The target was a DUF2750 domain-containing protein from Alteromonadales.

Target sequence: MSELTEKQIAAIDSMSDQVRFDHLLKNIKQQQSVWTLANDSGCLLIDTGEEQCLLLFSHEQLAAYWGAQEHQEFQPLEIQLSVFTEKWLPGMANDGFYLACQPNLQGEAFVESPTEFAASFI

Starting nanobody, numbered sequentially along the chain: EVQLVESGGGLVQPGGSLTLSCAASGFTISTDQMAWYRQAPGKKRELVAFISTSGRTLYMDSVKGRFTISRDNAKNSVYLQMNSLRAEDTAVYYCAAWDGPGGPSSWGQGTLVTVSS

Structure prediction before any mutation:
């Protein structure tokens, strides 16, 4: 599908948290899929001290570049958007997990609840 | 009432083949990512093969080219075709379903595969 150029990756990385969030939503709606990071045991969850967050990326390359920093045992995992919104998000809401949306390489991200994230697709 | 039931394990000679089956009940696998894991004596349980809801597959390196995971959503079943079996493939094989970020949420009881001359 879409491979990102280095210029495009740098441009996305330089966006504000809100703009990267909007970019994420636009791309996953068009693609009908979203990317995260996973290993044999499950997905990477980042602890912010209050919440555990699942990382979301619009593109495989963004997930791979982010994971390569400090999480080399994880690899990109694609999830169909319908499966994510209909099955993963309700379970995550029930379990108290949050979403870190399109993090930059410094680890900054717009953080959103599963319930509010799901509302973007109604 | 959610169940995964494996079958097809047994004793086989090196170089032989087996097909493992996993029948799901109490839920529909069409919305789950599915996987086969194995655990040999004294070793950690390890991922063998994974199949996404869209049919994308991943395999551990040692089984690539020899094992094939497939799904049949109409029969609510997942399969593992194992060819060119080796002694090191001896393990209990588990079917698992992923329905969220925590990894497998449902497991079968396992089926033993023994590869011995």
């Amino acid at each position: 599908m879409s491979e990102l150029t280095e210029k495009q990756i740098a441009a996305i990385d330089s966006m504000s948290d809100q703009v990267r969030f909007d970019h994420l939503l636009k791309n996953i709606k068009q693609q009908q899929s979203v990317w995260t990071l996973a290993n044999d045991s499950g997905c990477l969850l980042i602890d912010t001290g209050e919440e555990q967050c699942l990382l979301l990326f619009s593109h495989e390359q963004l997930a791979a570049y982010w994971g390569a920093q400090e999480h080399q045992e994880f690899q990109p995992l694609e999830i169909q958007l319908s499966v994510f919104t209909e099955k993963w998000l309700p379970g995550m809401a029930n379990d108290g997990f949050y979403l870190a949306c399109q993090p930059n390489l410094q680890g900054e991200a717009f953080v959103e609840s599963p319930t509010e994230f799901a509302a973007s697709f109604i | 009432e959610v169940q995964l039931v494996e079958s097809g394990g047994g004793l086989v000679q090196p170089g032989g083949s087996l097909t493992l089956s996993c029948a799901a009940s109490g839920f529909t696998i069409s919305t789950d990512q599915m996987a086969w894991y194995r655990q040999a004596p004294g070793k950690k349980r390890e991922l063998v093969a994974f199949i996404s809801t869209s049919g994308r597959t991943l395999y551990m390196d040692s089984v690539k080219g020899r094992f094939t995971i497939s799904r049949d959503n109409a029969k609510n079943s997942v399969y593992l075709q194992m060819n060119s079996l080796r002694a090191e493939d001896t393990a209990v094989y588990y079917c698992a379903a992923w329905d969220g970020p925590g990894g497998p949420s449902s497991w079968g009881q396992g089926t033993l595969v023994t590869v011995s001359s």

Nothing was measured experimentally; both the structures and the effects on binding were predicted by computation.

For the first variant, with glutamine in place of Arg56 in CDR2 and asparagine in place of Pro101 in CDR3, predicted binding deteriorated sharply. Arg56 had formed a salt bridge with the target's Glu78. Pro101 had made a backbone hydrogen bond to target Cys43 and nestled among Cys43, Leu54, Trp88, Met92 and Phe97. The variant could not be placed reliably. A polar amide plausibly suited that hydrophobic pocket poorly, but the two effects could not be separated. The starting design remained the template for further replacements.

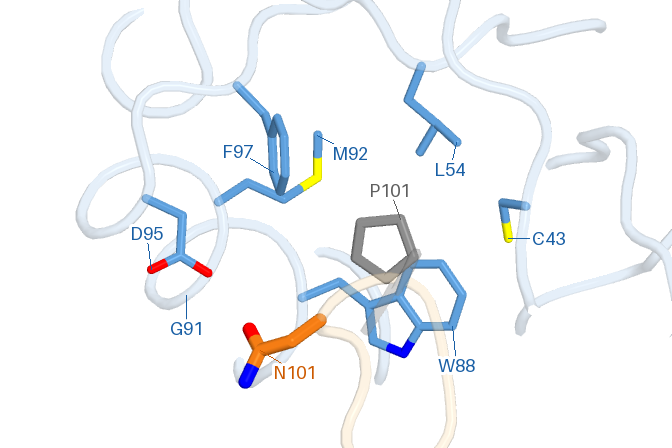
Asparagine (orange) in place of Pro101 (gray), laid onto the earlier pose, with target residues including Cys43, Trp88 and Phe97 in blue. Dashes in these pictures mark polar contacts in a single prediction; the text counts only contacts that most of the models share.

Asparagine in place of Arg56 left predicted affinity about as it was. The salt bridge to target Glu78 became a hydrogen bond, suggesting that a neutral polar partner served about as well as a charged one. The template kept its arginine.

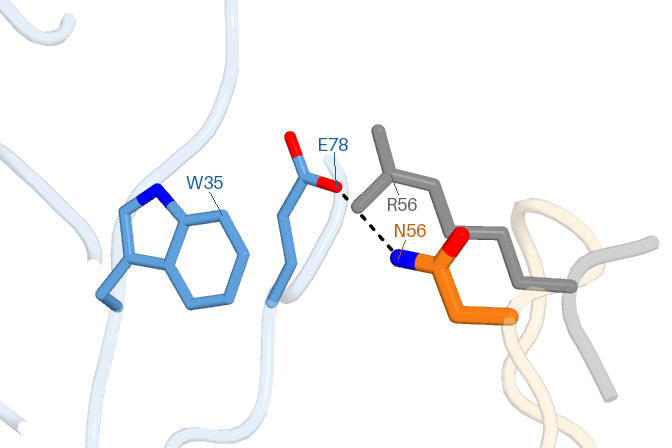
Asparagine in place of Arg56, with target Trp35 and Glu78.

With arginine in place of Asp99 in CDR3, computed affinity went down steeply. The aspartate had rested against target Lys87, and the variant had no dependable binding mode. Putting a long, positive side chain beside that lysine probably brought repulsion, crowding or both.

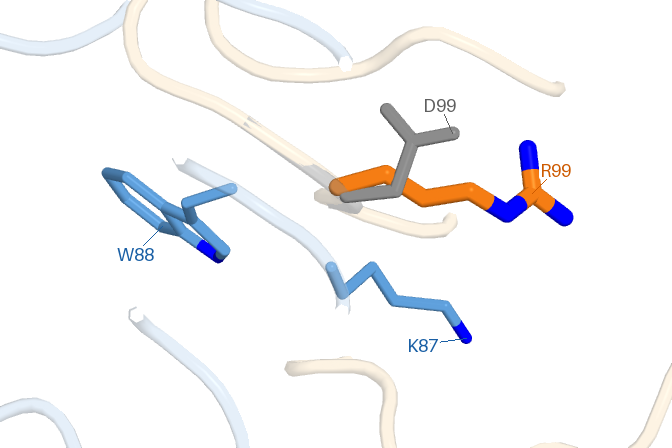
Arginine in place of Asp99, with target Lys87 and Trp88.

When the binder carried glutamate in place of Gln33 in CDR1 and alanine in place of Pro104 in CDR3, its expected affinity held roughly steady. Gln33 had grazed target Leu77 and Glu78, whereas the glutamate grazed only Glu78. The alanine gave up the proline's faint contact with target Ser41. Neither replacement was kept.

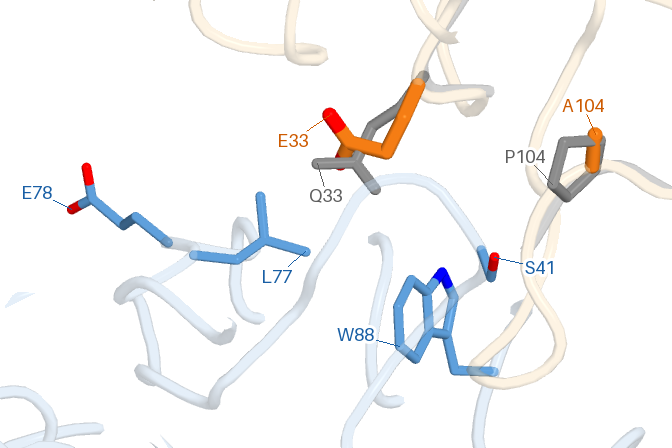
Glutamate in place of Gln33 and alanine in place of Pro104, with target Ser41, Leu77, Glu78 and Trp88.

Once serine was introduced in place of Gly100 in CDR3, the nanobody became a much weaker binder in the model. The glycine had just brushed target Trp88, and with serine no convincing complex emerged. There may have been no room for a side chain, or the loop may have needed a backbone conformation that glycine adopts more easily.

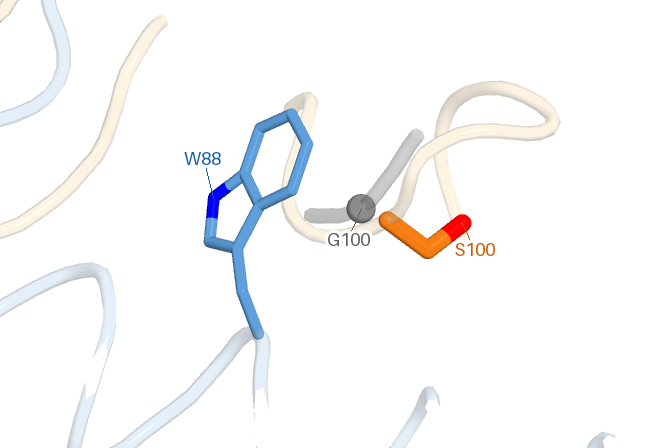
Serine in place of Gly100, with target Trp88.

For the variant with tryptophan in place of Thr31 in CDR1, predicted binding improved. The threonine's hydrogen bond to target Lys87 gave way to packing against Val83 and Glu86 on a target helix. The broad indole presumably gained more by covering the valine and the glutamate's aliphatic stem than the hydrogen bond had been worth. This variant became the template.

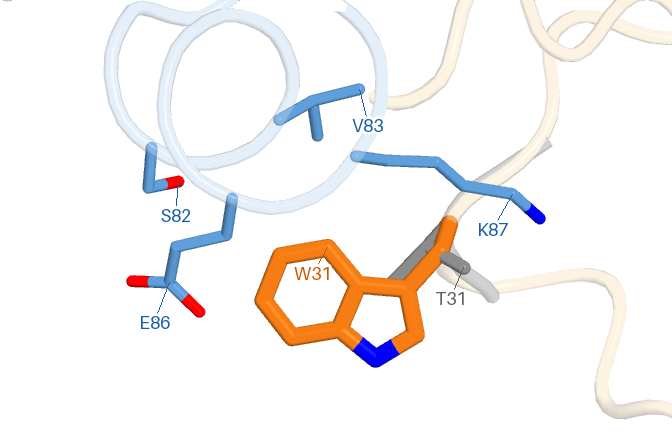
Tryptophan in place of Thr31, with target Ser82, Val83, Glu86 and Lys87.

Serine in place of Arg56 left modelled affinity essentially unchanged. The short side chain scarcely reached target Glu78, so the salt bridge was gone. Together with the asparagine result, this suggested that the ion pair added little net benefit, as often happens when water competes for both charges. The template stayed as it was.

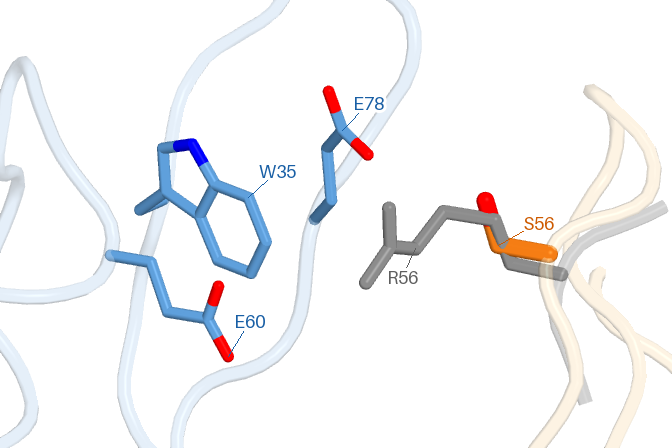
Serine in place of Arg56, with target Trp35, Glu60 and Glu78.

With threonine in place of Trp98 in CDR3, predicted affinity dropped a long way. The indole had lain against target Ala38 and Gly42, small residues that let a flat ring approach the backbone. No trustworthy pose was found for the variant, and a short, branched side chain probably could not cover the same surface.

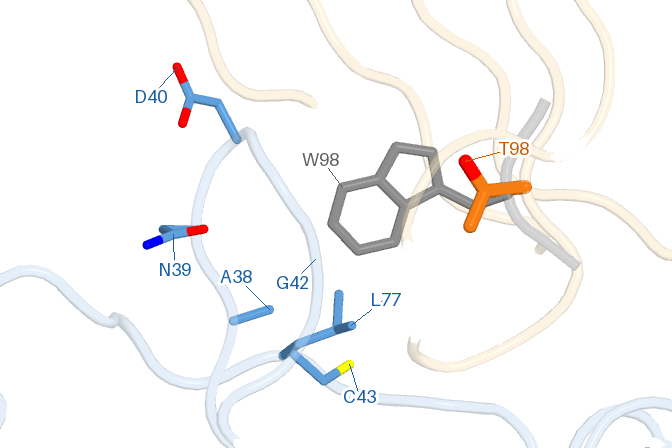
Threonine in place of Trp98, with target residues including Ala38, Asp40 and Gly42.

When the binder carried leucine in place of Pro101, its computed affinity fell heavily. Yet the backbone hydrogen bond to target Cys43 survived, and the leucine sat in much the same pocket, touching target Leu45 instead of Leu54. Elsewhere, binder Arg56 gained a contact with target Trp35, while binder Asp99 lost its contact with target Lys87. These shifts hardly explained so large a loss; the proline ring may have been holding the loop in shape.

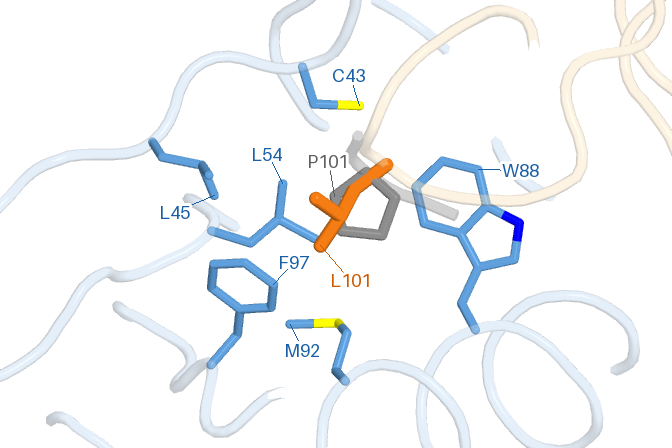
Leucine in place of Pro101, with target Cys43, Leu45, Leu54, Trp88, Met92 and Phe97.

Once glycine stood in place of Pro101, the nanobody was predicted to be a far weaker binder. It had no well-defined position on the target. Glycine removed both the ring that had sat against target Trp88, Met92 and Phe97 and the restraint on the backbone. Given the leucine result, the site seemed to need proline's particular shape or stiffness.

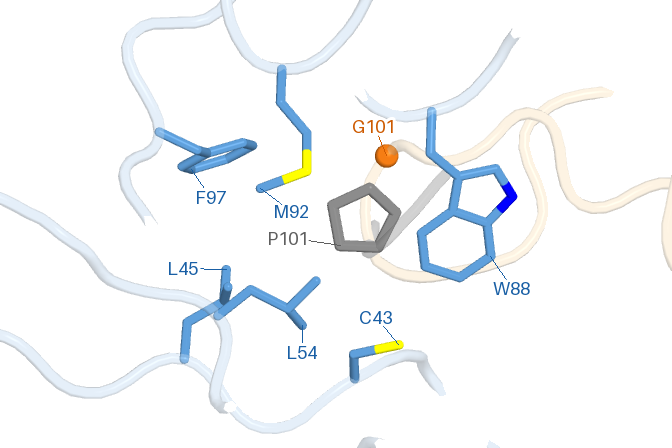
Glycine in place of Pro101, laid onto the earlier pose, with target residues including Cys43, Trp88, Met92 and Phe97.

For the variant with alanine in place of Gln33, modelled binding deteriorated. In this template the glutamine had lightly touched target Leu77, Glu78, Ile79 and Trp88. Alanine held none of those contacts, and new packing of the binder's framework Tyr37 against target Asp40 did not compensate. The glutamine's light contacts may together have filled useful space.

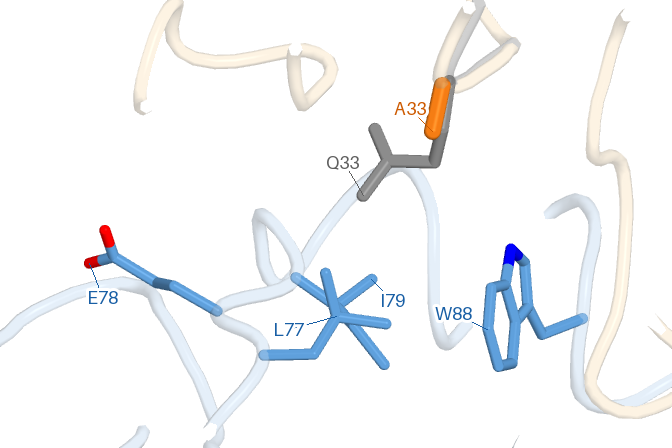
Alanine in place of Gln33, with target Leu77, Glu78, Ile79 and Trp88.

Serine in place of Trp98 greatly weakened predicted affinity. As with threonine, the binder could not be positioned with any certainty once the ring over target Ala38 and Gly42 was gone. A small hydroxyl side chain was apparently no substitute for that aromatic surface.

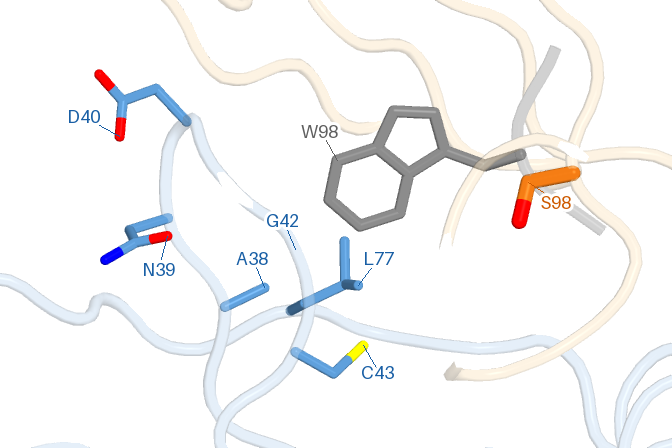
Serine in place of Trp98, with target residues including Ala38, Gly42 and Leu77.

With tyrosine in place of Gly100, expected affinity went down drastically. Where glycine had skimmed target Trp88, an aromatic ring might have offered stacking, but no reliable complex formed in the model. That both serine and tyrosine fared badly pointed to tight space or a backbone requirement for glycine.

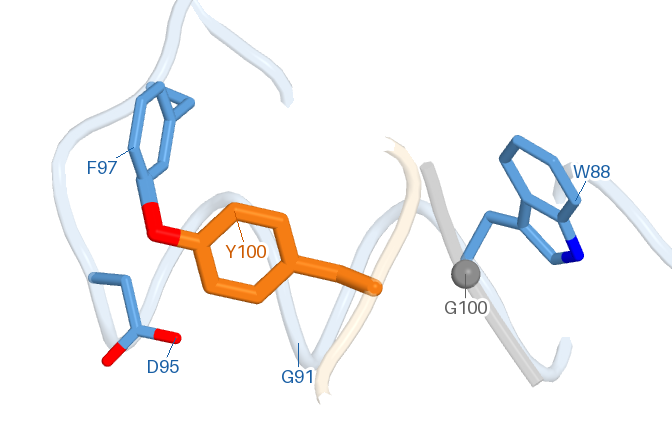
Tyrosine in place of Gly100, with target Trp88, Gly91, Asp95 and Phe97.

When the binder carried arginine in place of Leu58 in CDR2, its predicted affinity rose. Both side chains leaned on target Gln75, so the contacts did not explain the gain. Arginine may simply have been a better match for a polar patch on an acidic protein. Arg58 joined Trp31 in the template.

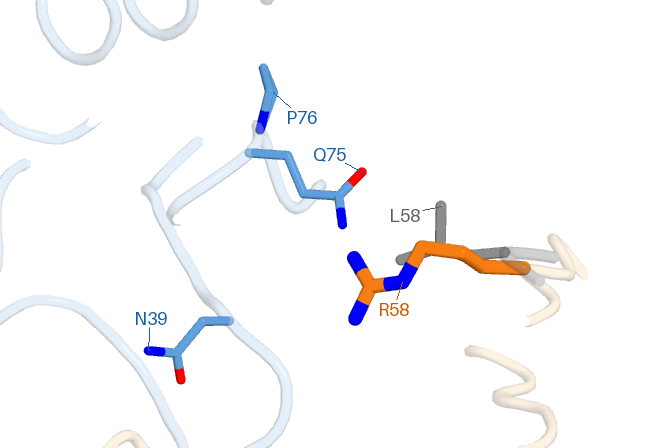
Arginine in place of Leu58, with target Asn39, Gln75 and Pro76.

Once asparagine was introduced in place of Pro104, the nanobody was computed to bind far more weakly. The proline had only glanced off target Ser41, yet the variant had no credible pose. Since alanine had been tolerated here, albeit alongside binder Glu33, loss of the ring seemed an insufficient explanation. Asparagine itself may have favored a different CDR3 conformation.

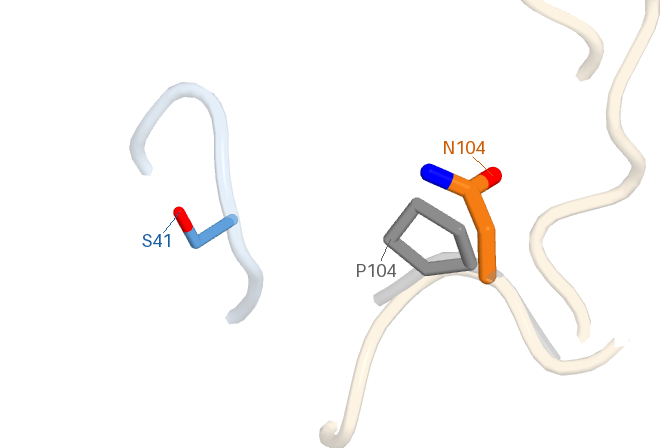
Asparagine in place of Pro104, with target Ser41.

For the variant with serine in place of Phe50 in CDR2, predicted binding worsened. The phenyl ring had pressed against Leu77 on a target strand, whereas serine made no lasting contact. Loss of that hydrophobic pairing was the likely cost.

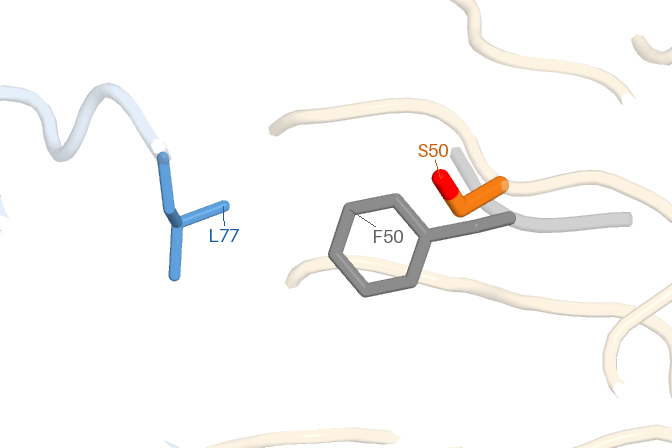
Serine in place of Phe50, with target Leu77.

Tyrosine in place of Gly100, this time on the template containing Arg58, severely weakened modelled affinity. The glycine's light contact with target Trp88 again gave way to an uncertain pose. The change in CDR2 had apparently done nothing to relax the constraint on CDR3.

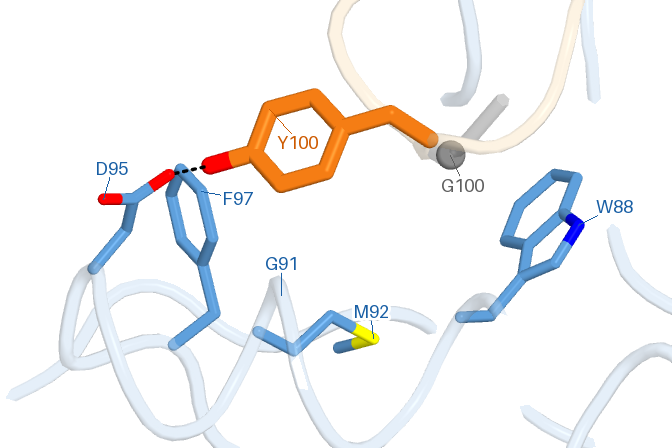
Tyrosine in place of Gly100, with target Trp88, Gly91, Met92, Asp95 and Phe97.

With glutamate in place of Gln33 and threonine in place of Ser52 in CDR2, predicted affinity went up substantially. The light contacts of binder position 33 shifted from target Leu77, Ile79 and Trp88 to Ile79, Val83 and Trp88. Ser52 had made no consistent contact, whereas the threonine just reached target Leu77 and Glu78. Binder Trp98 also lost a contact with target Asp40.

These small changes did not readily account for the size of the gain. The extra methyl group may have tightened the fit, and the glutamate may have been attracted to target Lys87, although no salt bridge appeared between them. Glu33 had made little difference when paired with Ala104 on an earlier template, but neither of the present replacements was tried alone, so the credit stayed with the pair. Both entered the template.

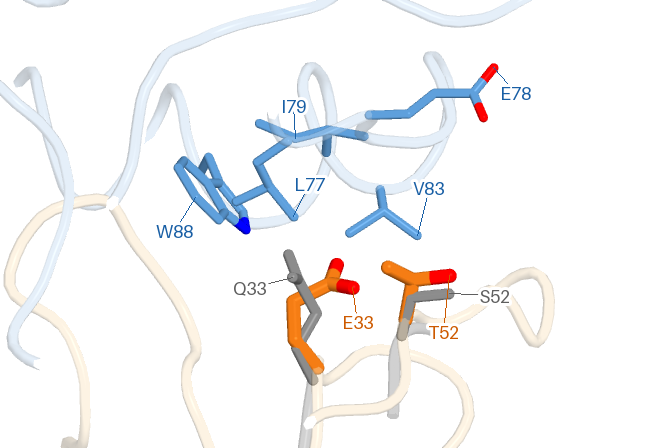
Glutamate in place of Gln33 and threonine in place of Ser52, with target Leu77, Glu78, Ile79, Val83 and Trp88.

When the binder carried isoleucine in place of Trp31, its expected affinity fell sharply. The isoleucine lay against target Lys87 and gave up the indole's packing on Val83 and Glu86. It offered neither tryptophan's reach nor the original threonine's hydroxyl, so hydrophobicity alone seemed insufficient here. The template kept Trp31.

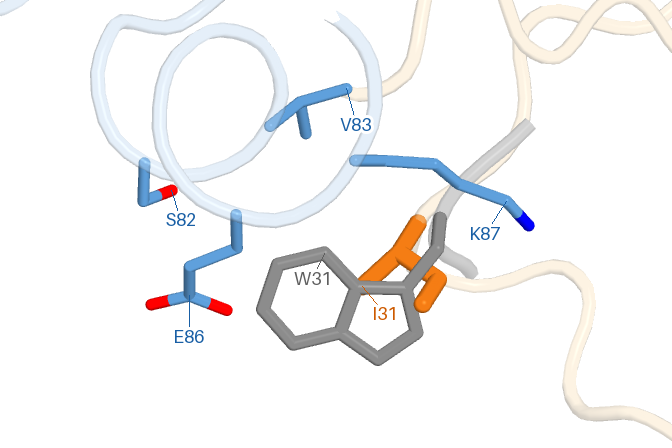
Isoleucine in place of Trp31, with target Ser82, Val83, Glu86 and Lys87.

The best design overall carried tryptophan in place of Thr31, glutamate in place of Gln33, threonine in place of Ser52 and arginine in place of Leu58. It was predicted to bind far better than the starting nanobody, and its interface was modelled with confidence.

Final sequence: EVQLVESGGGLVQPGGSLTLSCAASGFTISWDEMAWYRQAPGKKRELVAFITTSGRTRYMDSVKGRFTISRDNAKNSVYLQMNSLRAEDTAVYYCAAWDGPGGPSSWGQGTLVTVSS

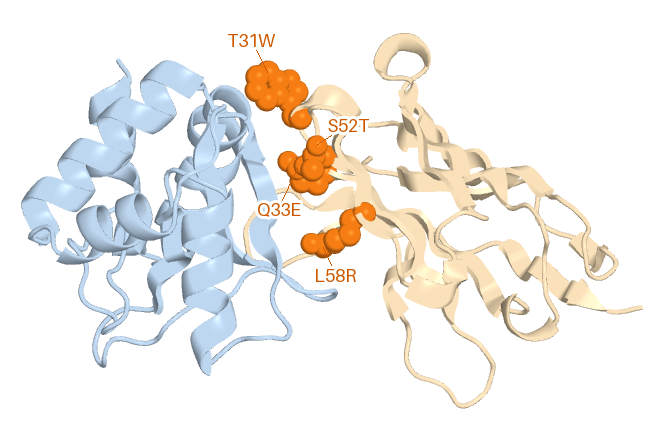
The final complex, with the target in pale blue, the binder in pale orange and the side chains that differ from the start as orange spheres.

Against this target, the predictions favored leaving the core of CDR3 intact. That meant the large aromatic Trp98 over target Ala38, Ser41 and Gly42, the acidic Asp99 beside target Lys87, and glycine at position 100. It also meant Pro101, hydrogen-bonded through its backbone to target Cys43 and seated against Trp88, Met92 and Phe97.

Around that core, they favored a broad aromatic side chain at binder position 31 against target Val83 and Glu86, Phe50 on target Leu77, arginine over leucine at position 58, and Glu33 together with Thr52. Binder position 56 was permissive, accepting asparagine or serine despite the loss of its salt bridge. Other contacts were present in the final model but never tested by replacement: binder Asp32 with target Lys87, framework Tyr37 and Leu47 with target Asp40, and binder Thr53 and Ser54 with target Gln80.

The predictions argued against small side chains at binder positions 33, 50 and 98, isoleucine at 31, arginine at 99 and asparagine at 104, and against every replacement tried for Gly100 or Pro101.